# Pairing a nanobody with a mixed greasy and polar strand surface

The target is the ATP synthase epsilon chain from a Planctomycetota bacterium, a subunit of the enzyme's rotating central stalk. The binder is a nanobody, a single antibody domain that reaches its target through three loops, CDR1, CDR2 and CDR3. The site is mostly β-strand, and its chemistry is mixed: valines, leucines, a methionine and a phenylalanine sit among threonines, glutamines, a histidine and a charged pair. A binder must cover the greasy patches without stranding the polar groups between them.

Every structure and every binding outcome below is a computational prediction, scored on a modeled interface rather than measured in a laboratory. Whether any of these proteins really binds is unknown.

Target sequence: MAQSKGIELVVVTPERQVLSQTVHSVVIPAHDGELGVLPGRASLMCELGIGQLRYSDAAGEHRLFIDGGFAQVHQNSVAVLTTRALSSGEITDDLIRGEESAESGAAARPAAQRQLAHRRVSVMRALRPTRR

Starting nanobody sequence: QVQLVESGGGLVQAGGSLRLSCAASRRIYGIITMAWFRQAPGKEREFVAKILWYIGSTTYGDSVKGRFTISRDNAEYLVYLQMDSLKPEDTAVYYCAAEDFFSRRSSPDDFDYWGQGTQVTVSS

Residues are numbered sequentially along each chain, not by an antibody scheme. In the starting model, the binder's Y29 (CDR1) reaches the target's V12, E15, R16 and Q17, and its I32 (CDR1) reaches F70 and L81. In CDR2, L52 meets the target's M45, Y54 meets A79 and L81, and I55 meets Q72 and H74. In CDR3, F101 covers G69, F70 and L81, while F102 spans T13, P14, L81, T82 and T83. Each candidate below is compared with the parent, the best design so far.

## S57L

The first candidate carries the mutation S57L in CDR2. It is superior to the starting design by the score and becomes the parent. S57 has no steady contact with the target, whereas L57 rests against the target's H74. A likely reason is that the larger, nonpolar side chain buries surface that the small serine leaves open.

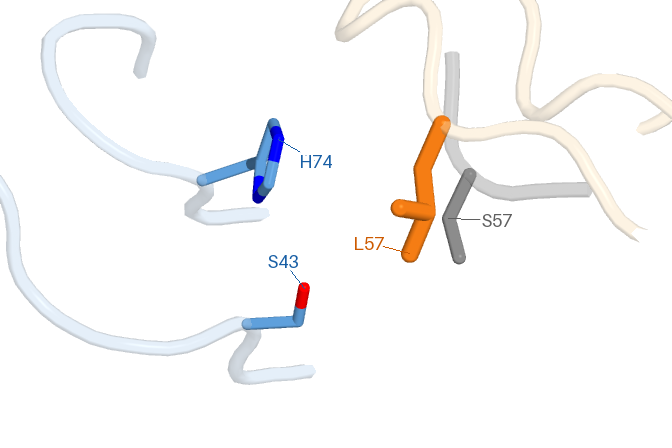
S57L, with the old side chain gray, the new one orange and the target's S43 and H74 in blue. Dashes in these pictures mark polar contacts in a single prediction; the discussion ignores those that don't recur across predictions.

## F102A

This mutation cuts an aromatic residue of CDR3 down to a methyl group. The candidate ranks lower, and the parent stays. F102 touches the target's T13, P14, L81, T82 and T83; A102 holds none of them steadily. The neighboring F101 picks up T82 and T83, but I32 loses L81. The loss of a large hydrophobic contact surface probably accounts for the result.

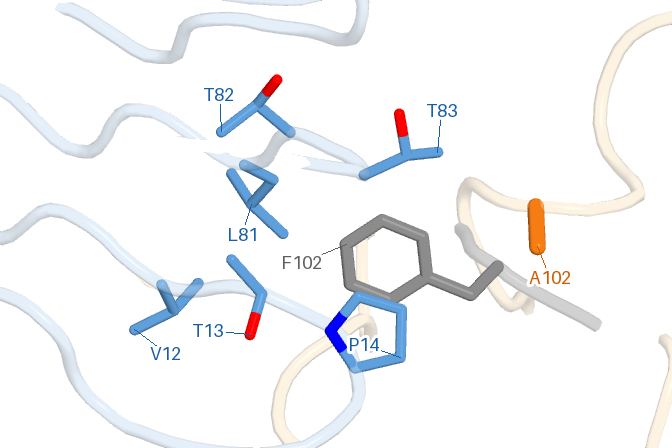
F102A beside the target's V12, T13, P14, L81, T82 and T83.

## I55V

Here a CDR2 isoleucine gives up one carbon. I55V brings a predicted gain, and the candidate is the new parent. Both side chains meet the target's Q72, H74 and S77, so the direct contacts do not separate them. Nearby, the binder's L52 gains the target's Q72. Perhaps the slimmer valine fits more easily in a tight space.

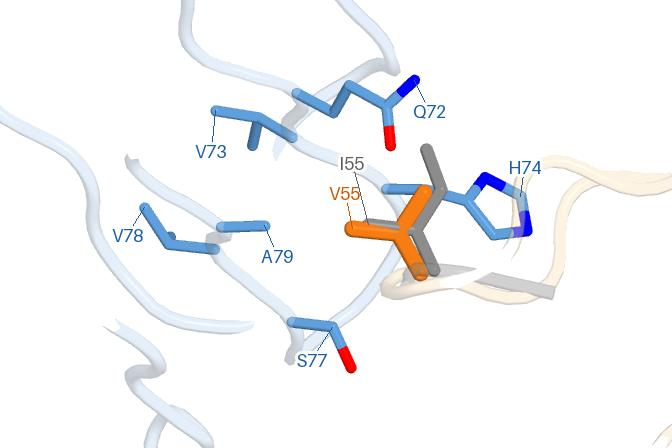
I55V near the target's Q72, V73, H74, S77, V78 and A79.

## S106P

S106P places a rigid proline in CDR3. The score hardly separates this candidate from the parent, which is kept. Neither S106 nor P106 has a steady contact with the target, so a near-neutral result is unsurprising for a residue outside the interface.

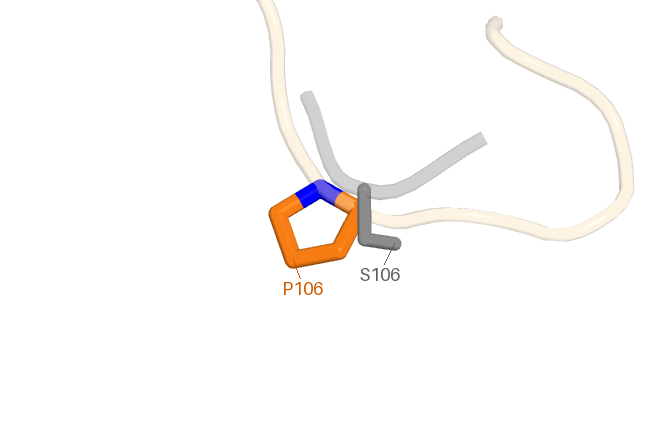
S106P, with no target residue close enough to be drawn.

## V55L

Position 55 now receives leucine in place of the parent's valine. V55L is predicted to weaken binding severely, and it is not carried forward. L55 keeps the target's Q72, H74 and S77 and even adds V73, yet the binder's I32 loses L81 and its L52 loses Q72. The bulkier side chain may gain its own contact at its neighbors' expense.

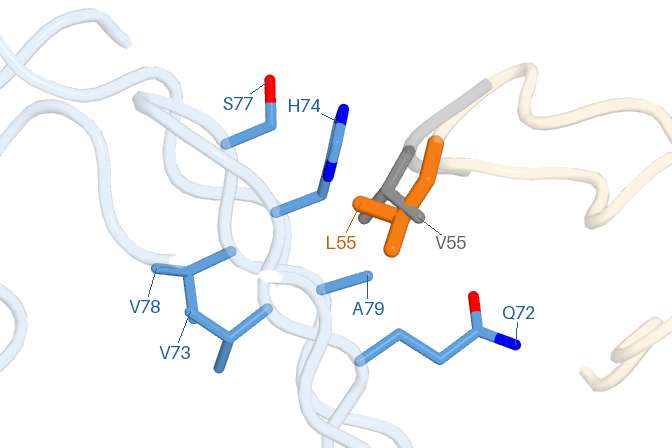
V55L near the target's Q72, V73, H74, S77, V78 and A79.

## Y54R

In this candidate a CDR2 tyrosine becomes a positively charged arginine. It is inferior to the parent by the score, so the parent remains. In the parent model, Y54 lies against the target's V10, V12, A79 and L81; R54 keeps only A79. The binder's I32 gains F70 and Q72, while Y29 loses V12. A charged side chain is a poor match for such a nonpolar patch, which plausibly explains the loss.

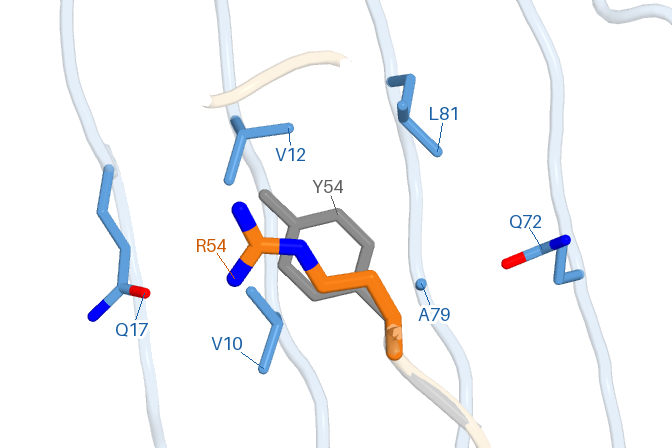
Y54R beside the target's V10, V12, Q17, Q72, A79 and L81.

## G56P

G56P swaps the most flexible kind of residue for the most rigid, in CDR2. The result is a predicted loss, and the parent stands. G56 only grazes the target's H74, and P56 makes similarly light contact with H74 and S77. Meanwhile the binder's L52 lets go of the target's Q72. The contacts offer only a partial account; restricted backbone freedom may matter too.

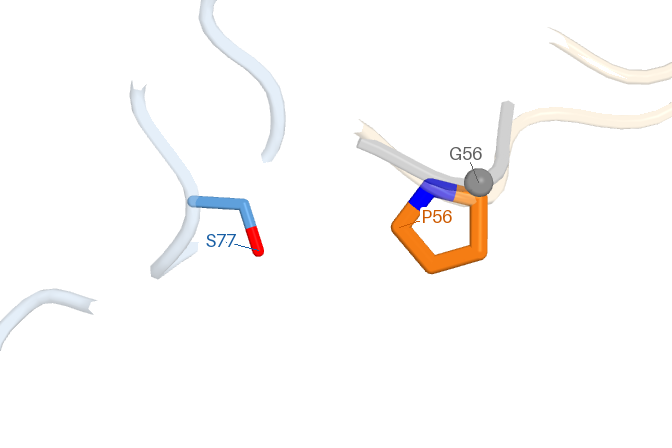
G56P near the target's S77.

## V55L + L57T

Two CDR2 mutations arrive together: leucine at 55 and threonine at 57. The pair ranks far lower than the parent and is set aside. L55 meets the target's M45, Q72, V73 and H74, and its backbone hydrogen-bonds to H74, while T57 has only light contact with S43 and H74. The binder's Y54 gains Q72 but loses V10, I32 loses L81, and L52 loses Q72. V55L alone also falls far behind, so bulk at 55 is probably a large part of the problem; the share due to L57T cannot be separated.

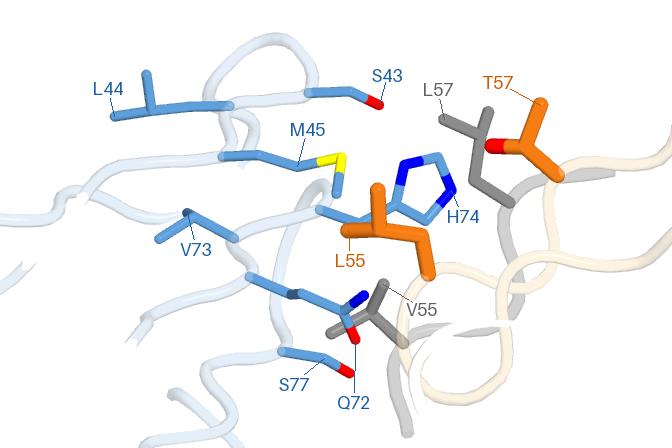
V55L and L57T among the target's S43, L44, M45, Q72, V73, H74 and S77.

## I32V + F102W

This candidate trims I32 in CDR1 and enlarges F102 in CDR3. Together the mutations are predicted to weaken binding, and neither is kept. V32 still meets the target's L81 but lacks the backbone hydrogen bond that I32 makes to Q72. W102 touches the same five residues as F102: T13, P14, L81, T82 and T83. The lost hydrogen bond may contribute, but the pair does not reveal which mutation costs more.

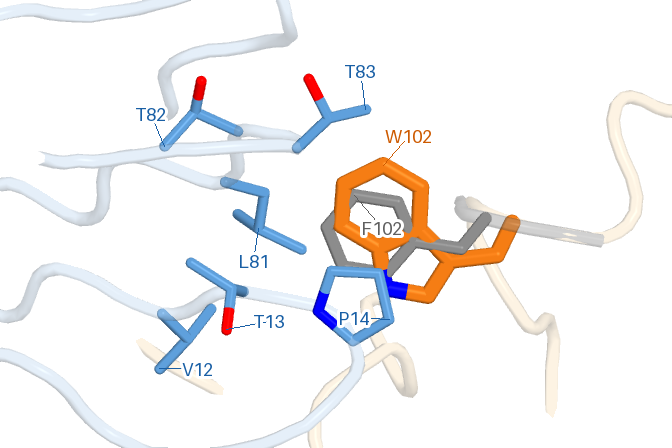
F102W beside the target's V12, T13, P14, L81, T82 and T83.

## V55T

V55T keeps the side chain about the same size but makes it more polar. By the score the candidate is inferior, and the parent keeps V55. T55 retains the target's Q72, H74 and S77 and adds V73, so the contacts do not explain the drop. One possibility is the cost of burying a hydroxyl group where valine has only hydrocarbon.

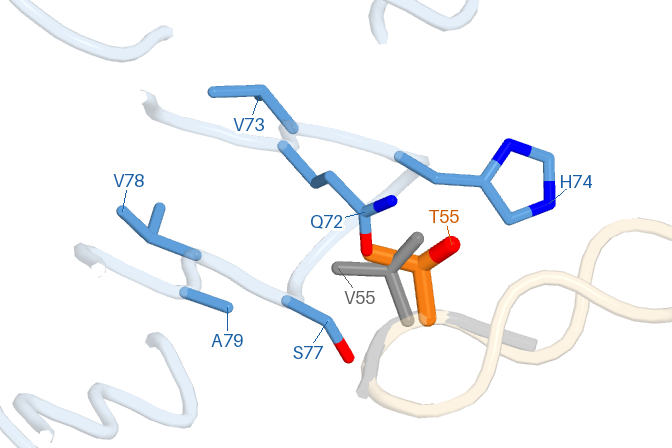
V55T near the target's Q72, V73, H74, S77, V78 and A79.

## Y54W

The same tyrosine that was tested as arginine now becomes tryptophan, a larger aromatic. The candidate ranks below the parent, which is retained. W54 keeps the target's V10, V12 and A79 but loses L81, although the binder's I32 gains F70. Aromatic character alone is evidently not enough for the model here, and the added size may fit less well.

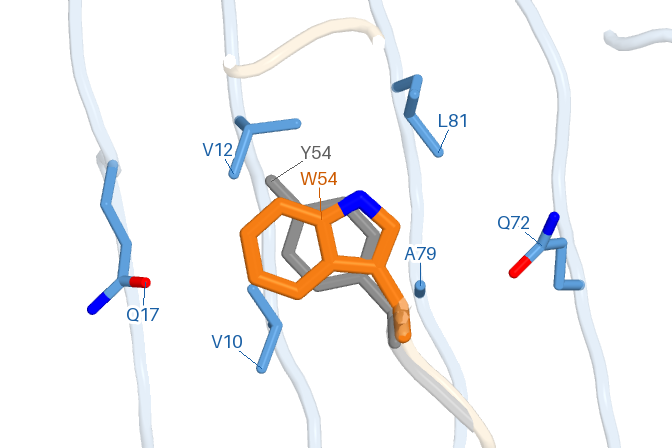
Y54W beside the target's V10, V12, Q17, Q72, A79 and L81.

## L52W + F101V

One mutation enlarges a CDR2 side chain as the other shrinks a CDR3 side chain. The combination is predicted to strengthen binding, and both changes enter the new parent. W52 keeps the target's M45 and Q72 and adds L44. V101 gives up G69 but retains F70 and L81. Elsewhere, the binder's I32 gains Q72 and V55 gains V78. The broad, largely nonpolar tryptophan suits the leucine and methionine, but this test alone cannot divide the credit.

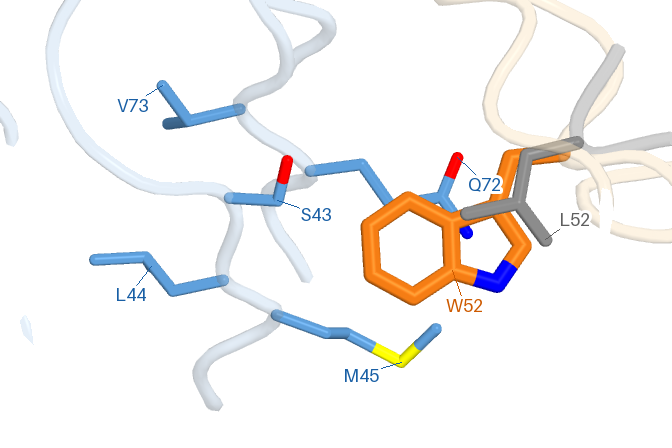
L52W near the target's S43, L44, M45, Q72 and V73.

## T33I

T33I replaces a small polar residue in CDR1 with a greasy one. The predicted change is negligible, and the parent is kept. T33 lightly touches the target's Q72, while I33 meets M45 instead. Exchanging a weak polar contact for a hydrophobic one appears to bring no net advantage.

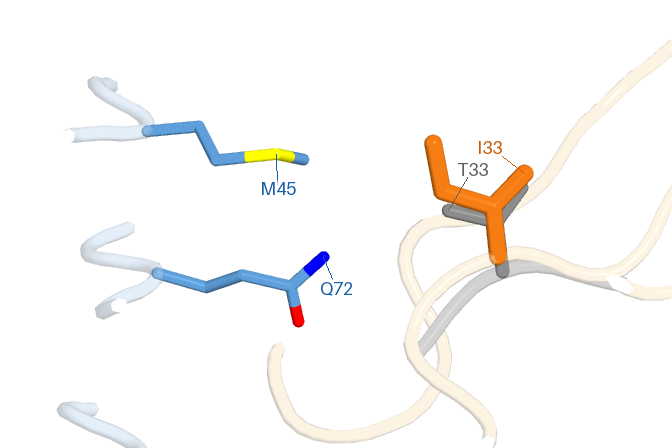
T33I near the target's M45 and Q72.

## Y29E + I32L

Both mutations fall in CDR1: Y29 turns into a negatively charged glutamate, and I32 into leucine. The candidate is far inferior by the score, and the parent is unchanged. Y29 spans the target's V12, E15, R16 and Q17; E29 reaches only P14 and R16. L32 meets M45 and Q72, with a backbone hydrogen bond to Q72, but loses L81. Glutamate could attract R16, yet it gives up the aromatic surface and brings negative charge near E15. That is a plausible cause, though the two mutations are not tested apart.

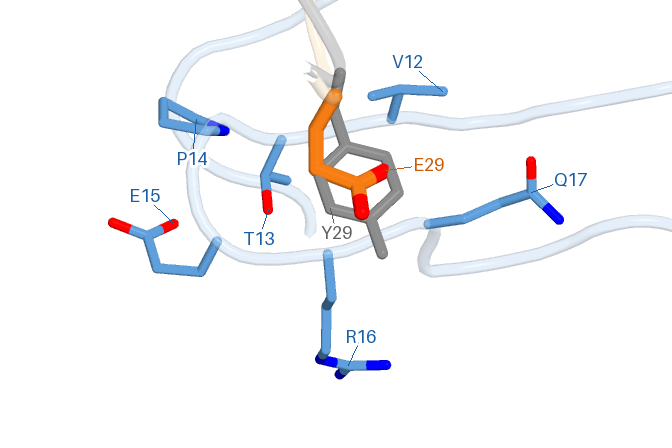
Y29E beside the target's V12, T13, P14, E15, R16 and Q17.

## G30L

At G30 in CDR1, leucine adds a side chain where there was none. The candidate suffers a large predicted loss, and the parent keeps its glycine. G30 just brushes the target's L81, whereas L30 meets V12, T13, P14 and L81. However, the binder's F102 loses T13, P14 and L81 while gaining G69. The new bulk seems to take over surface that F102 already uses.

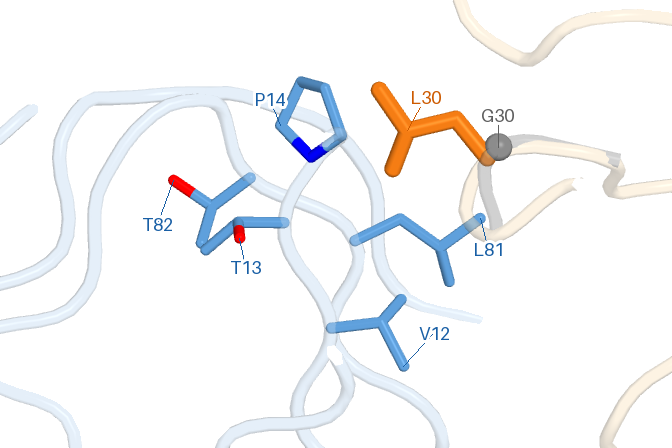
G30L beside the target's V12, T13, P14, L81 and T82.

## I32A

I32A removes most of the side chain at this CDR1 position. Its rank is about level with the parent's, and the parent is retained. I32 touches the target's Q72 and L81; A32 loses the L81 contact but has a backbone hydrogen bond to Q72. That bond does not depend on a large side chain, which may help offset the lost hydrophobic contact.

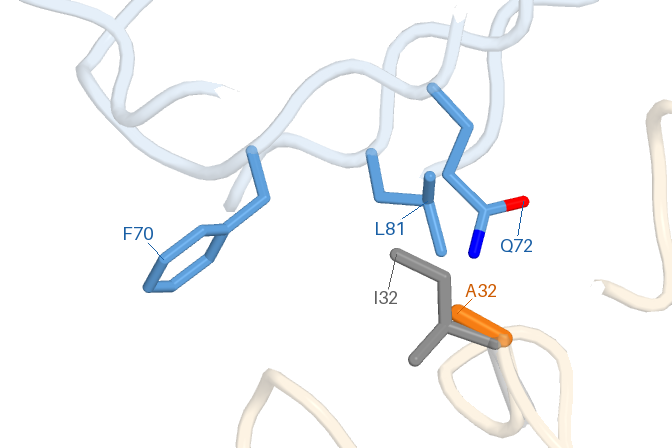
I32A near the target's F70, Q72 and L81.

## W52L

This mutation returns position 52 to leucine while leaving V101 in place. A predicted loss follows, and W52 stays in the parent. W52 covers the target's L44, M45 and Q72, but L52 holds only Q72, and the binder's V55 loses V78. Because position 52 changes alone, the test supports a favorable contribution from tryptophan itself, probably through its larger nonpolar surface.

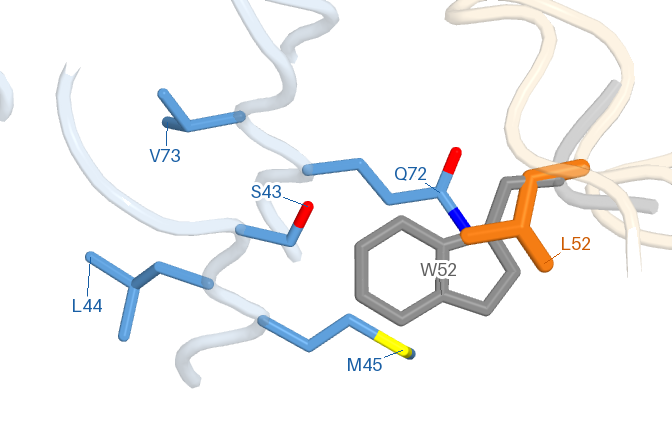
W52L near the target's S43, L44, M45, Q72 and V73.

## V55I

V55I restores the original isoleucine, now beside W52. The candidate ranks far below the parent, so valine is kept. I55 still meets the target's Q72, H74 and S77 but loses V78, and the binder's W52 loses L44. Even one extra carbon appears to be poorly accommodated here.

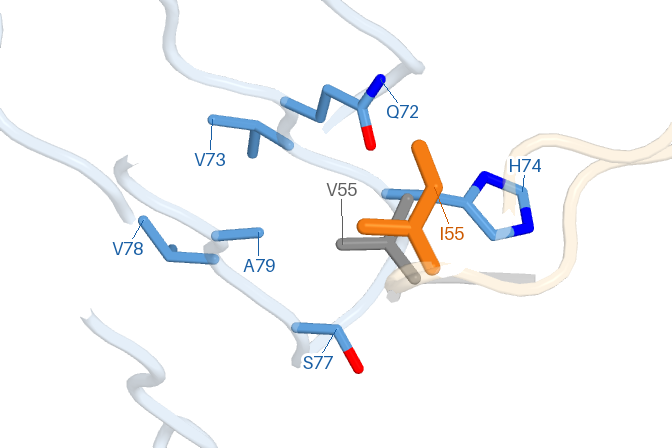
V55I near the target's Q72, V73, H74, S77, V78 and A79.

## The best design

The overall best is the candidate that introduced L52W + F101V on top of S57L and I55V. It ranks far above the starting design, and its predicted interface is a confident one.

Best nanobody sequence: QVQLVESGGGLVQAGGSLRLSCAASRRIYGIITMAWFRQAPGKEREFVAKIWWYVGLTTYGDSVKGRFTISRDNAEYLVYLQMDSLKPEDTAVYYCAAEDVFSRRSSPDDFDYWGQGTQVTVSS

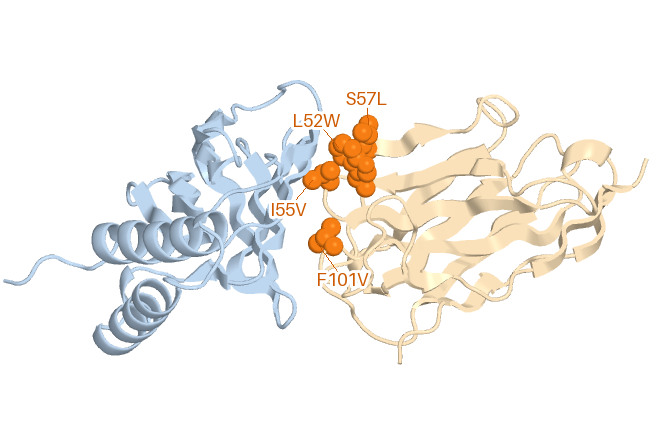
The whole complex, with the target pale blue, the binder pale orange and the side chains that differ from the start shown as orange spheres.

## What this target wants from a binder

The predictions favor a mostly hydrophobic and aromatic surface, with each side chain sized to its place. In CDR2, position 52 favors a broad tryptophan over the target's L44, M45 and Q72. Position 54 favors tyrosine against V10, V12, A79 and L81; both charged arginine and larger tryptophan score worse. Position 55 is the most thoroughly tested: valine outranks isoleucine, leucine and threonine, which points to a compact, nonpolar side chain. At 57, leucine against H74 improves on serine, while threonine was seen only alongside a harmful partner.

In CDR3, F102 deserves to stay large and hydrophobic: alanine costs predicted binding, and tryptophan brought no benefit in a pair that scored worse. Valine at 101 is compatible with the best design, but its own effect is unknown. In CDR1, Y29 looks valuable across V12, E15, R16 and Q17, though its only replacement was tested together with another mutation. Position 32 tolerates alanine, so its side chain seems less critical than its contacts suggest.

The main things to avoid are charge against the greasy patch at 54, extra bulk at 55, and side chains at G30 that compete with F102. Proline at G56 is also disfavored. The wider lesson is that a new contact helps only if its neighbors keep theirs: V55L and G30L both add contacts of their own, yet both are predicted to bind far more weakly.